Interviewer: The target is EspC, an excreted virulence factor of the type VII ESX system from Micromonosporaceae: MDRLRDLAGRLDTAAGDLADLARRLPYTGPDAGAFGADGPGRLGEIGAILHRQWSTALDNRTRELLATAERLTDTGTALRVAETAYADSDTAAYRRRPAET

The starting design is a 93-residue minibinder: MSEELKKLVENIARLILQFRKMKKFLDAHIEFLRKYAKDVMSEEELEEDIEALEKQKEILDEVEELLKKILKIIGADPEEAIEEAEKKIKEAA

Co-folded model of the target and the binder:
């Protein structure tokens, strides 16, 4: 059935869209200045640390989303393999049936 | 069901769990922007970022429903597959 192949194609498309949006993630949210990193002394140091932690969290999540998009593409490939196995099994059963009976 | 098909079912279920984890992160990120970042970002920048994050959530929701549909087509119950994958993750932890 072409249903699994159609769904695999939709997964490929969704994986691309997910990856594109994931690349935008590190640019969401306030910059270092908004965390007070430009401030004097200890307040500036604290602001820079908080912004670094924020940026690291976004980068980690971006990496996770990109890896997940790859797994989605791999799932699409596995569906195509499974569909082929189903089609081959159905074809073999059909050819073994007594067609003249 | 073949061993290859059982592995595929498990992999899809694990992927659904990962998507749910990512949606929770996106929810937390949006909440942070609304509650905290409004004082340090322009309203335009804030709205733009939230809209992008909401769009990501929509894609994750769409894909989760697609993955559940796929599980049903290949003969698995989505909720049972998800519960089994969740159990295996906890046992490995």
């Amino acid at each position: 059935m072409d249903r699994l192949r159609d769904l695999a194609g939709r997964l490929d498309t969704a994986a691309g869209d997910l990856a594109d949006l994931a690349r935008r993630l590190p640019y969401t949210g306030p910059d270092a200045g908004a965390f007070g990193a430009d401030g004097p002394g200890r307040l500036g140091e604290i602001g820079a640390i908080l912004h670094r932690q924020w940026s690291t969290a976004l980068d980690n999540r971006t990496r996770e989303l990109l890896a997940t998009a790859e797994r989605l593409t791999d799932t699409g490939t596995a569906l195509r393999v499974a569909e082929t196995a189903y089609a081959d099994s159905d074809t073999a059963a059909y050819r073994r049936r007594p067609a003249e009976t | 069901m073949s061993e290859e098909l059982k592995k595929l079912v498990e992999n899809i279920a694990r992927l659904i769990l990962q998507f749910r984890k990512m949606k929770k992160f996106l929810d937390a990120h949006i909440e942070f922007l609304r509650k905290y970042a409004k004082d340090v970002m322009s309203e335009e920048e804030l709205e733009e970022d939230i809209e992008a994050l909401e769009k990501q959530k929509e894609i994750l929701d769409e894909v989760e429903e697609l993955l559940k549909k796929i599980l049903k087509i290949i003969g698995a119950d989505p909720e049972e597959a998800i519960e089994e994958a969740e159990k295996k993750i906890k046992e490995a932890a």

Where does it sit?

Designer: Two binder helices lie along a leucine-rich helical face of the target, reaching its loop at Thr28, Gly29 and Pro30. Structures and effects all come from a model's predictions, with nothing measured in a lab. Each mutant is compared with the template, the best design so far.

Interviewer: One mutant changes the binder's leucine 5 to phenylalanine, phenylalanine 32 to tyrosine and aspartate 49 to histidine. The originals touch target Tyr86, Pro30 and Trp54, and Thr28 and Gly29, respectively. Could this tighten the hold?

Designer: No, the predicted hold is far looser. Phe5 finds no steady partner, Tyr32 trades target Pro30 for Phe35, and His49 hydrogen-bonds to the backbone of Thr28 instead of Gly29. Neighbouring loop contacts also vanish, though no single change can be blamed.

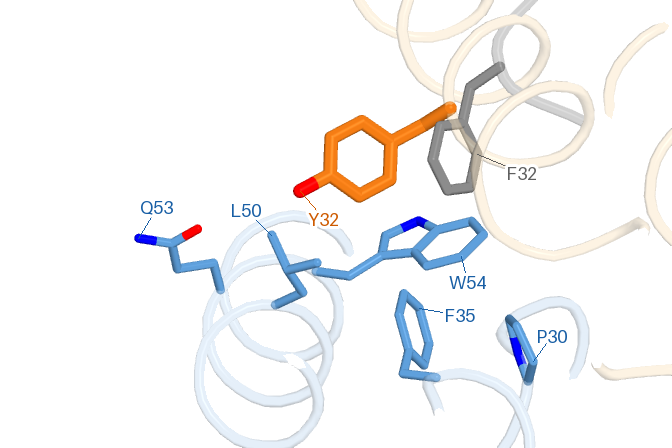
Phenylalanine 32 to tyrosine, with the old side chain gray, the new orange, and target residues including Pro30, Phe35 and Trp54 blue. The close-ups each come from a single predicted structure, whose polar contacts are dashed; only those that persist from model to model count as bonds in the text.

Interviewer: Binder Leu8 only grazes target Ala78, Leu79 and Ala82. Is binding impaired by leucine 8 to alanine?

Designer: Yes, in the prediction. Ala8 makes no lasting contact, so even that light hydrophobic touch may matter.

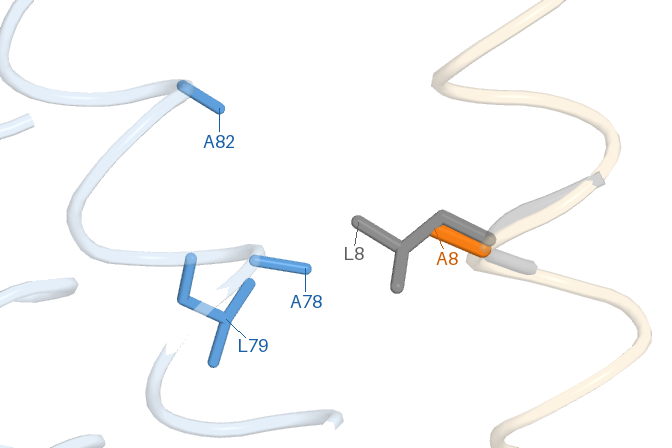
Leucine 8 to alanine, beside target Ala78, Leu79 and Ala82.

Interviewer: Binder Gln18 brushes target Glu64, Thr68 and Arg71. True or false: glutamine 18 to histidine weakens binding.

Designer: True, it's predicted to be weaker. His18 rests on target Thr68 and hydrogen-bonds to it, so the contacts don't explain the loss.

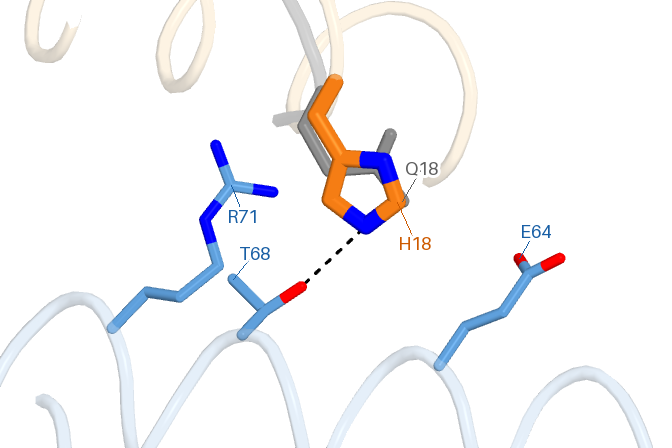
Glutamine 18 to histidine, near target Glu64, Thr68 and Arg71.

Interviewer: Binder Leu33 skims target Gly29 and Pro30. Is leucine 33 to phenylalanine favourable?

Designer: No, it's modelled as very unfavourable. Phe33 presses on target Gly29, while binder His29 loses its hydrogen bond to target Thr28 and binder Val40 leaves Pro30. The ring may crowd the loop in this template.

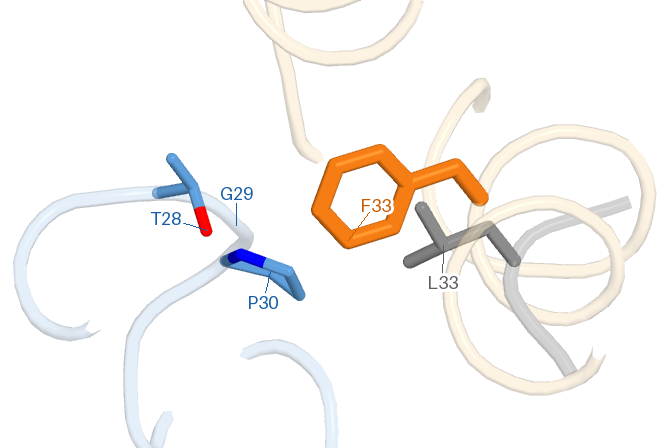
Leucine 33 to phenylalanine, beside target Thr28, Gly29 and Pro30.

Interviewer: Binder Leu53 just reaches target Leu25. Does leucine 53 to tyrosine make a better binder than the template?

Designer: No, they're predicted to be on par. Tyr53 lies against target Leu25 and Thr28, hydrogen-bonding to the latter, but binder His29 loses its own bond to Thr28. Gains and losses probably cancel.

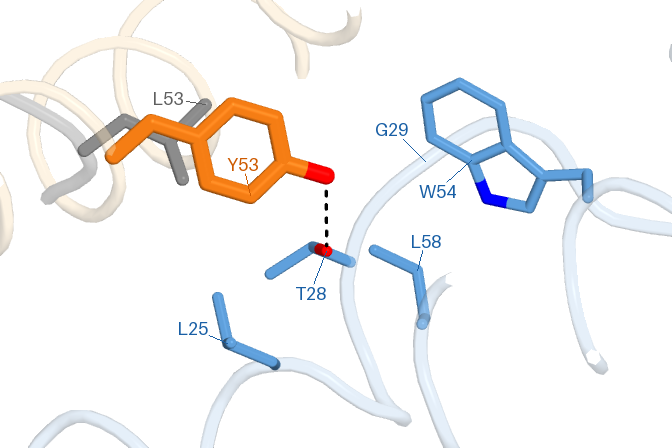
Leucine 53 to tyrosine, near target Leu25, Thr28 and Trp54.

Interviewer: Consider methionine 22 to leucine, where the methionine contacts target Glu64 and Leu65. Does it raise, lower or preserve binding?

Designer: It preserves predicted binding. Leu22 keeps target Leu65 and swaps Glu64 for Thr68, so either hydrophobic side chain seems to serve.

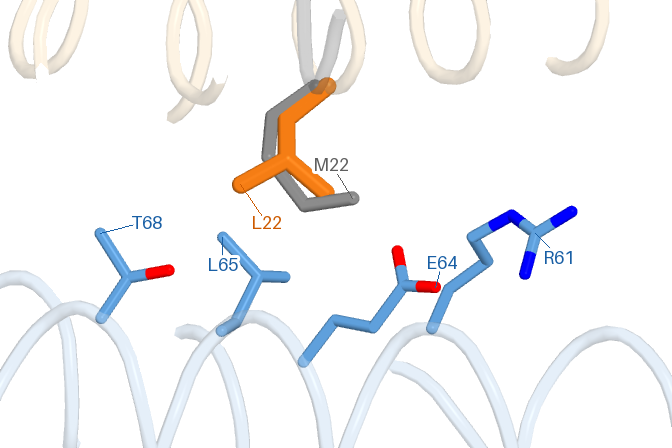
Methionine 22 to leucine, facing target Glu64, Leu65 and Thr68.

Interviewer: Take glutamine 56 to aspartate, leucine 67 to lysine and lysine 69 to glutamate. Gln56 touches target Leu21, Leu67 touches Leu11 and Leu72, and Lys69 touches Leu7 near the like-charged Arg10. Could these tighten the hold?

Designer: No, the computed hold is far looser, and the model can't place the binder reliably. Putting lysine among target leucines is a plausible cause, but it isn't tested alone.

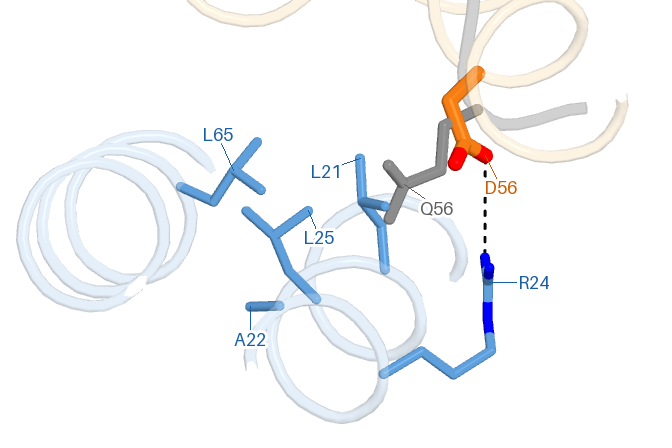
Glutamine 56 to aspartate, near target Leu21, Arg24 and Leu25.

Interviewer: Back to binder Leu8, at the edge of target Ala78, Leu79 and Ala82. Is binding impaired by leucine 8 to glycine?

Designer: Yes, predicted binding drops. Gly8 has no side chain to offer the target, and glycine also tends to destabilise helices.

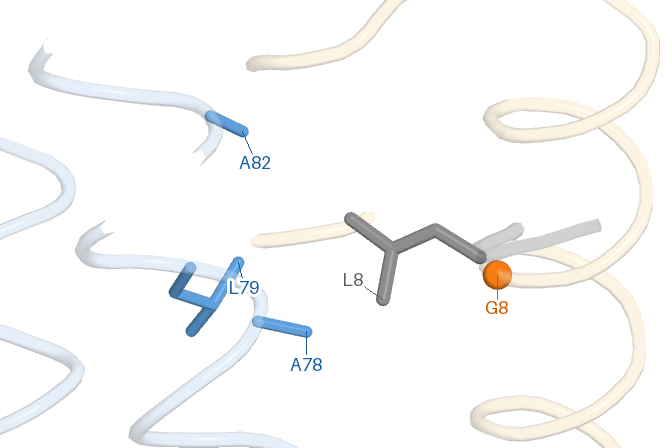
Leucine 8 to glycine, opposite target Ala78, Leu79 and Ala82.

Interviewer: Met41, in the binder's loop, lies against target Gly29 and Pro30. True or false: methionine 41 to leucine weakens binding.

Designer: False; predicted binding barely shifts. Leu41 keeps only target Gly29, suggesting this position's contact with Pro30 is dispensable.

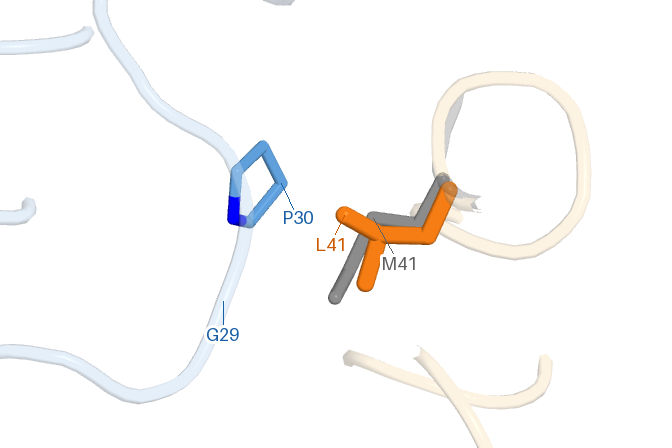
Methionine 41 to leucine, beside target Gly29 and Pro30.

Interviewer: Is leucine 8 to tyrosine favourable, given that leucine's light contact with target Ala78, Leu79 and Ala82?

Designer: No, it's predicted to be unfavourable. Tyr8 settles on target Ala78, but binder Leu15 loses target Leu72. Smaller and larger replacements both lose, so leucine's size and shape probably suit this spot.

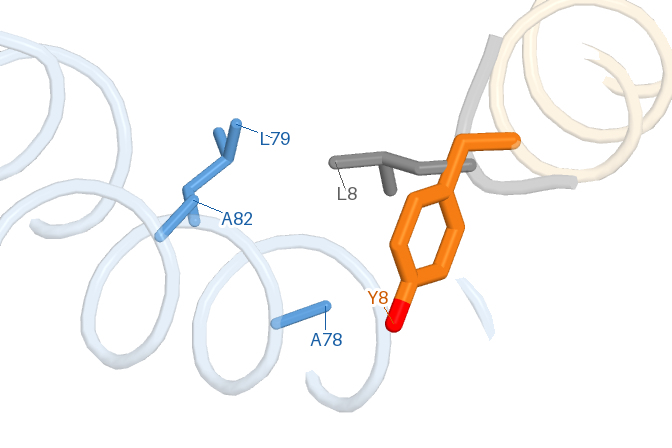
Leucine 8 to tyrosine, near target Ala78, Leu79 and Ala82.

Interviewer: Binder Gln56 rests on target Leu21. Does glutamine 56 to glutamate make a better binder?

Designer: Yes, it's the better binder in the model, and becomes the template. Glu56 touches both target Leu18 and Leu21. Its carbon stem may pack better, and its charge may suit this arginine-rich target, though no salt bridge shows here.

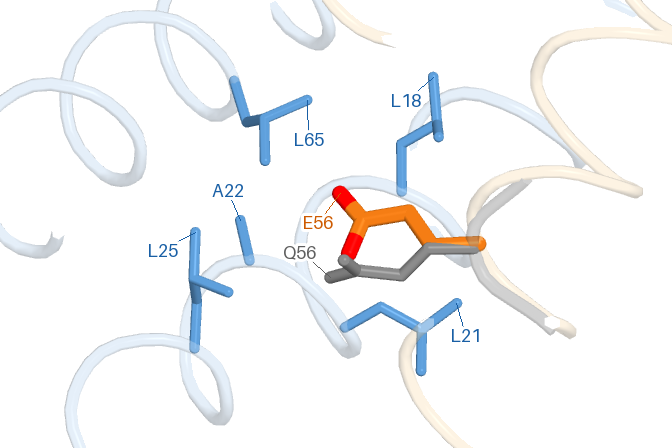
Glutamine 56 to glutamate, near target Leu18, Leu21 and Leu25.

Interviewer: Consider glutamine 18 to glutamate, phenylalanine 25 to asparagine and isoleucine 74 to serine. Gln18 brushes target Glu64 and Thr68, Phe25 covers Leu25 and Arg61, and Ile74 meets Leu4. Does binding rise, fall or hold?

Designer: Predicted binding falls sharply. Glu18 forms a salt bridge with target Arg71, but Asn25 hardly reaches Arg61 and Ser74 has no steady partner. The lost hydrophobic packing probably outweighs the charge pair.

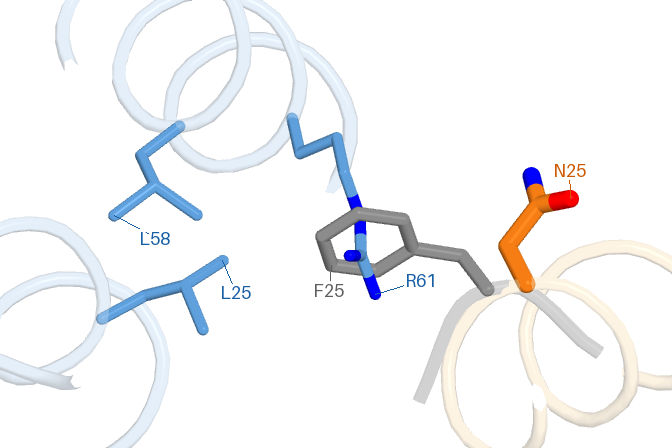
Phenylalanine 25 to asparagine, facing target Leu25, Leu58 and Arg61.

Interviewer: Binder Leu33 still skims target Gly29 and Pro30. Could leucine 33 to phenylalanine tighten the hold now, alongside Glu56?

Designer: No, the predicted hold stays similar. Phe33 reaches target Gly29 and Trp54, and binder Glu56 pairs with target Arg61, while binder Phe32 loses Pro30. New contacts may offset the loop disturbance this time: a change's cost depends on its template.

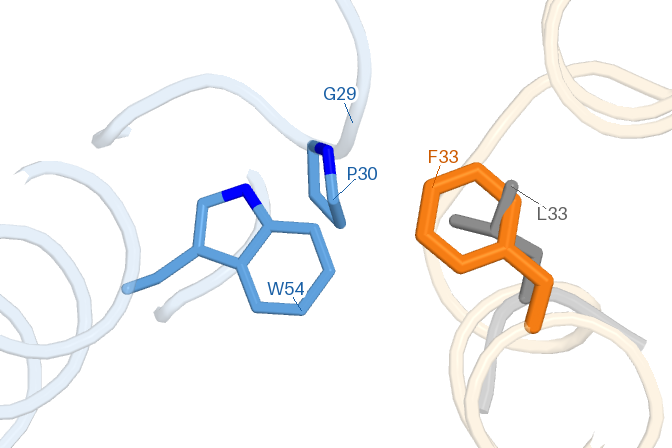
Leucine 33 to phenylalanine, beside target Gly29, Pro30 and Trp54.

Interviewer: Binder Leu15 sits against target Arg71 and Leu72. Is binding impaired by leucine 15 to arginine?

Designer: Yes, severely, according to the prediction. Arg15 loses target Leu72 and puts its positive charge beside Arg71, so repulsion likely compounds the lost packing.

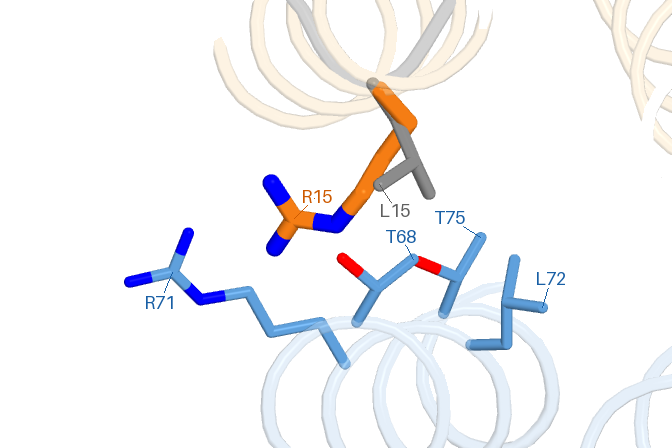
Leucine 15 to arginine, near target Arg71, Leu72 and Thr75.

Interviewer: Binder Leu60 contacts target Leu18. True or false: leucine 60 to tyrosine weakens binding.

Designer: False, it's predicted to be stronger, and Tyr60 joins the template. The ring spans target Leu18 and Leu65, probably filling space that leucine leaves open. Binder Glu56 also gains a salt bridge with target Arg61, and binder Gln18 a hydrogen bond to target Glu64.

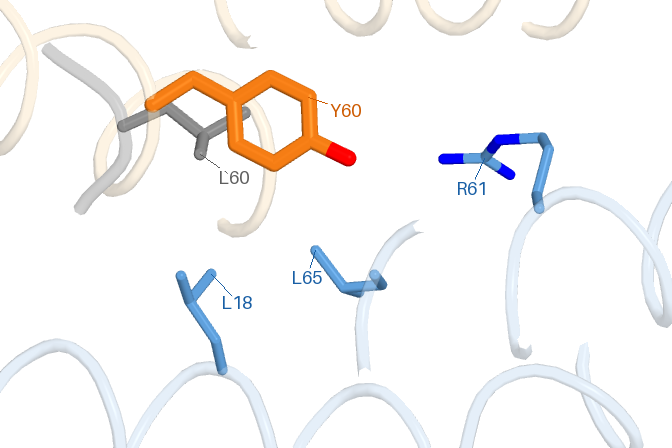
Leucine 60 to tyrosine, among target Leu18, Arg61 and Leu65.

Interviewer: Take valine 40 to isoleucine, isoleucine 59 to valine and isoleucine 73 to valine. Val40 touches target Ala34, Ile59 touches Leu18, and Ile73 touches Arg3 and Leu4. Is the combination favourable?

Designer: Yes, it's computed as favourable, and all three enter the template. Ile40 adds target Pro30 and Phe35, Val59 shifts to Leu21, and Val73 adds Leu7. These small size adjustments may improve the fit, but their contributions can't be separated.

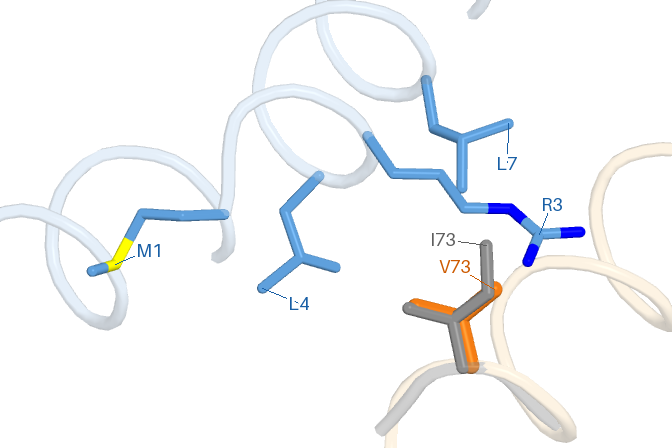
Isoleucine 73 to valine, near target Arg3, Leu4 and Leu7.

Interviewer: Now phenylalanine 32 to valine, methionine 41 to serine and isoleucine 70 to leucine. Phe32 touches target Pro30, Phe35 and Trp54, Met41 touches Gly29 and Pro30, and Ile70 touches Leu7, Leu11 and Leu79. Is this mutant better than the template?

Designer: No, it's predicted to be poorer. Leu70 keeps the same partners, whereas Val32 and Ser41 lose steady contact. Thinner packing around the target's loop is the likely cause, though no change is isolated.

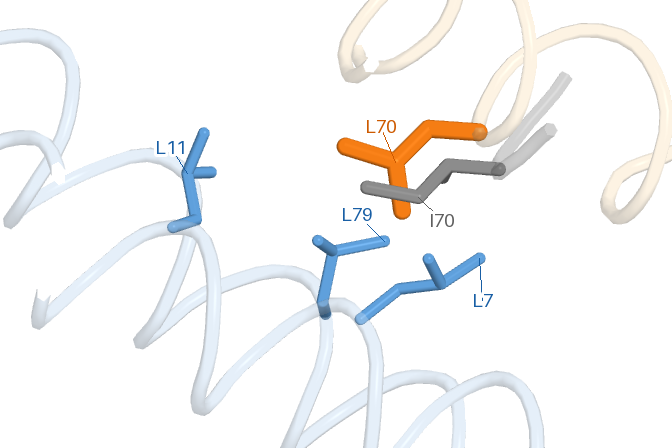
Isoleucine 70 to leucine, among target Leu7, Leu11 and Leu79.

Interviewer: Which design is best overall?

Designer: The template with Ile40, Glu56, Val59, Tyr60 and Val73, whose interface is confidently modelled and predicted to be far better than the starting one: MSEELKKLVENIARLILQFRKMKKFLDAHIEFLRKYAKDIMSEEELEEDIEALEKEKEVYDEVEELLKKILKVIGADPEEAIEEAEKKIKEAA

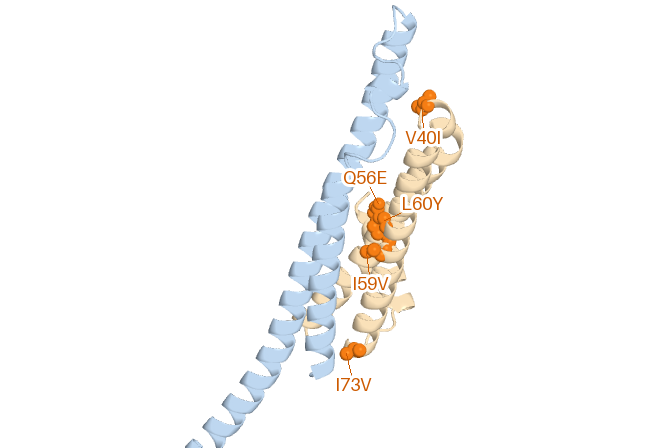
The final complex, with the target pale blue, the binder pale orange and side chains that differ from the start as orange spheres.

Interviewer: What does this target want from a binder?

Designer: The predictions favour a long hydrophobic strip. Binder Leu15, Phe19, Val63 and Ile70 cover the target's leucines, with methionine or leucine at 22 and tyrosine at 60 bridging target Leu18 and Leu65. Binder Phe32, Ile40 and Met41 surround target Pro30, although leucine also serves at 41.

Around target Arg61, the best design has binder Phe25 packing, Glu56 forming a salt bridge, and His29 and Tyr60 making hydrogen bonds. At the edges, the predictions favour keeping the binder's Leu8 and Gln18.

They argue against positive charge beside target Arg71 and offer no reward for a ring at binder position 33. Less certainly, since those changes come in groups, they discourage replacing hydrophobic contacts with small, polar or charged side chains.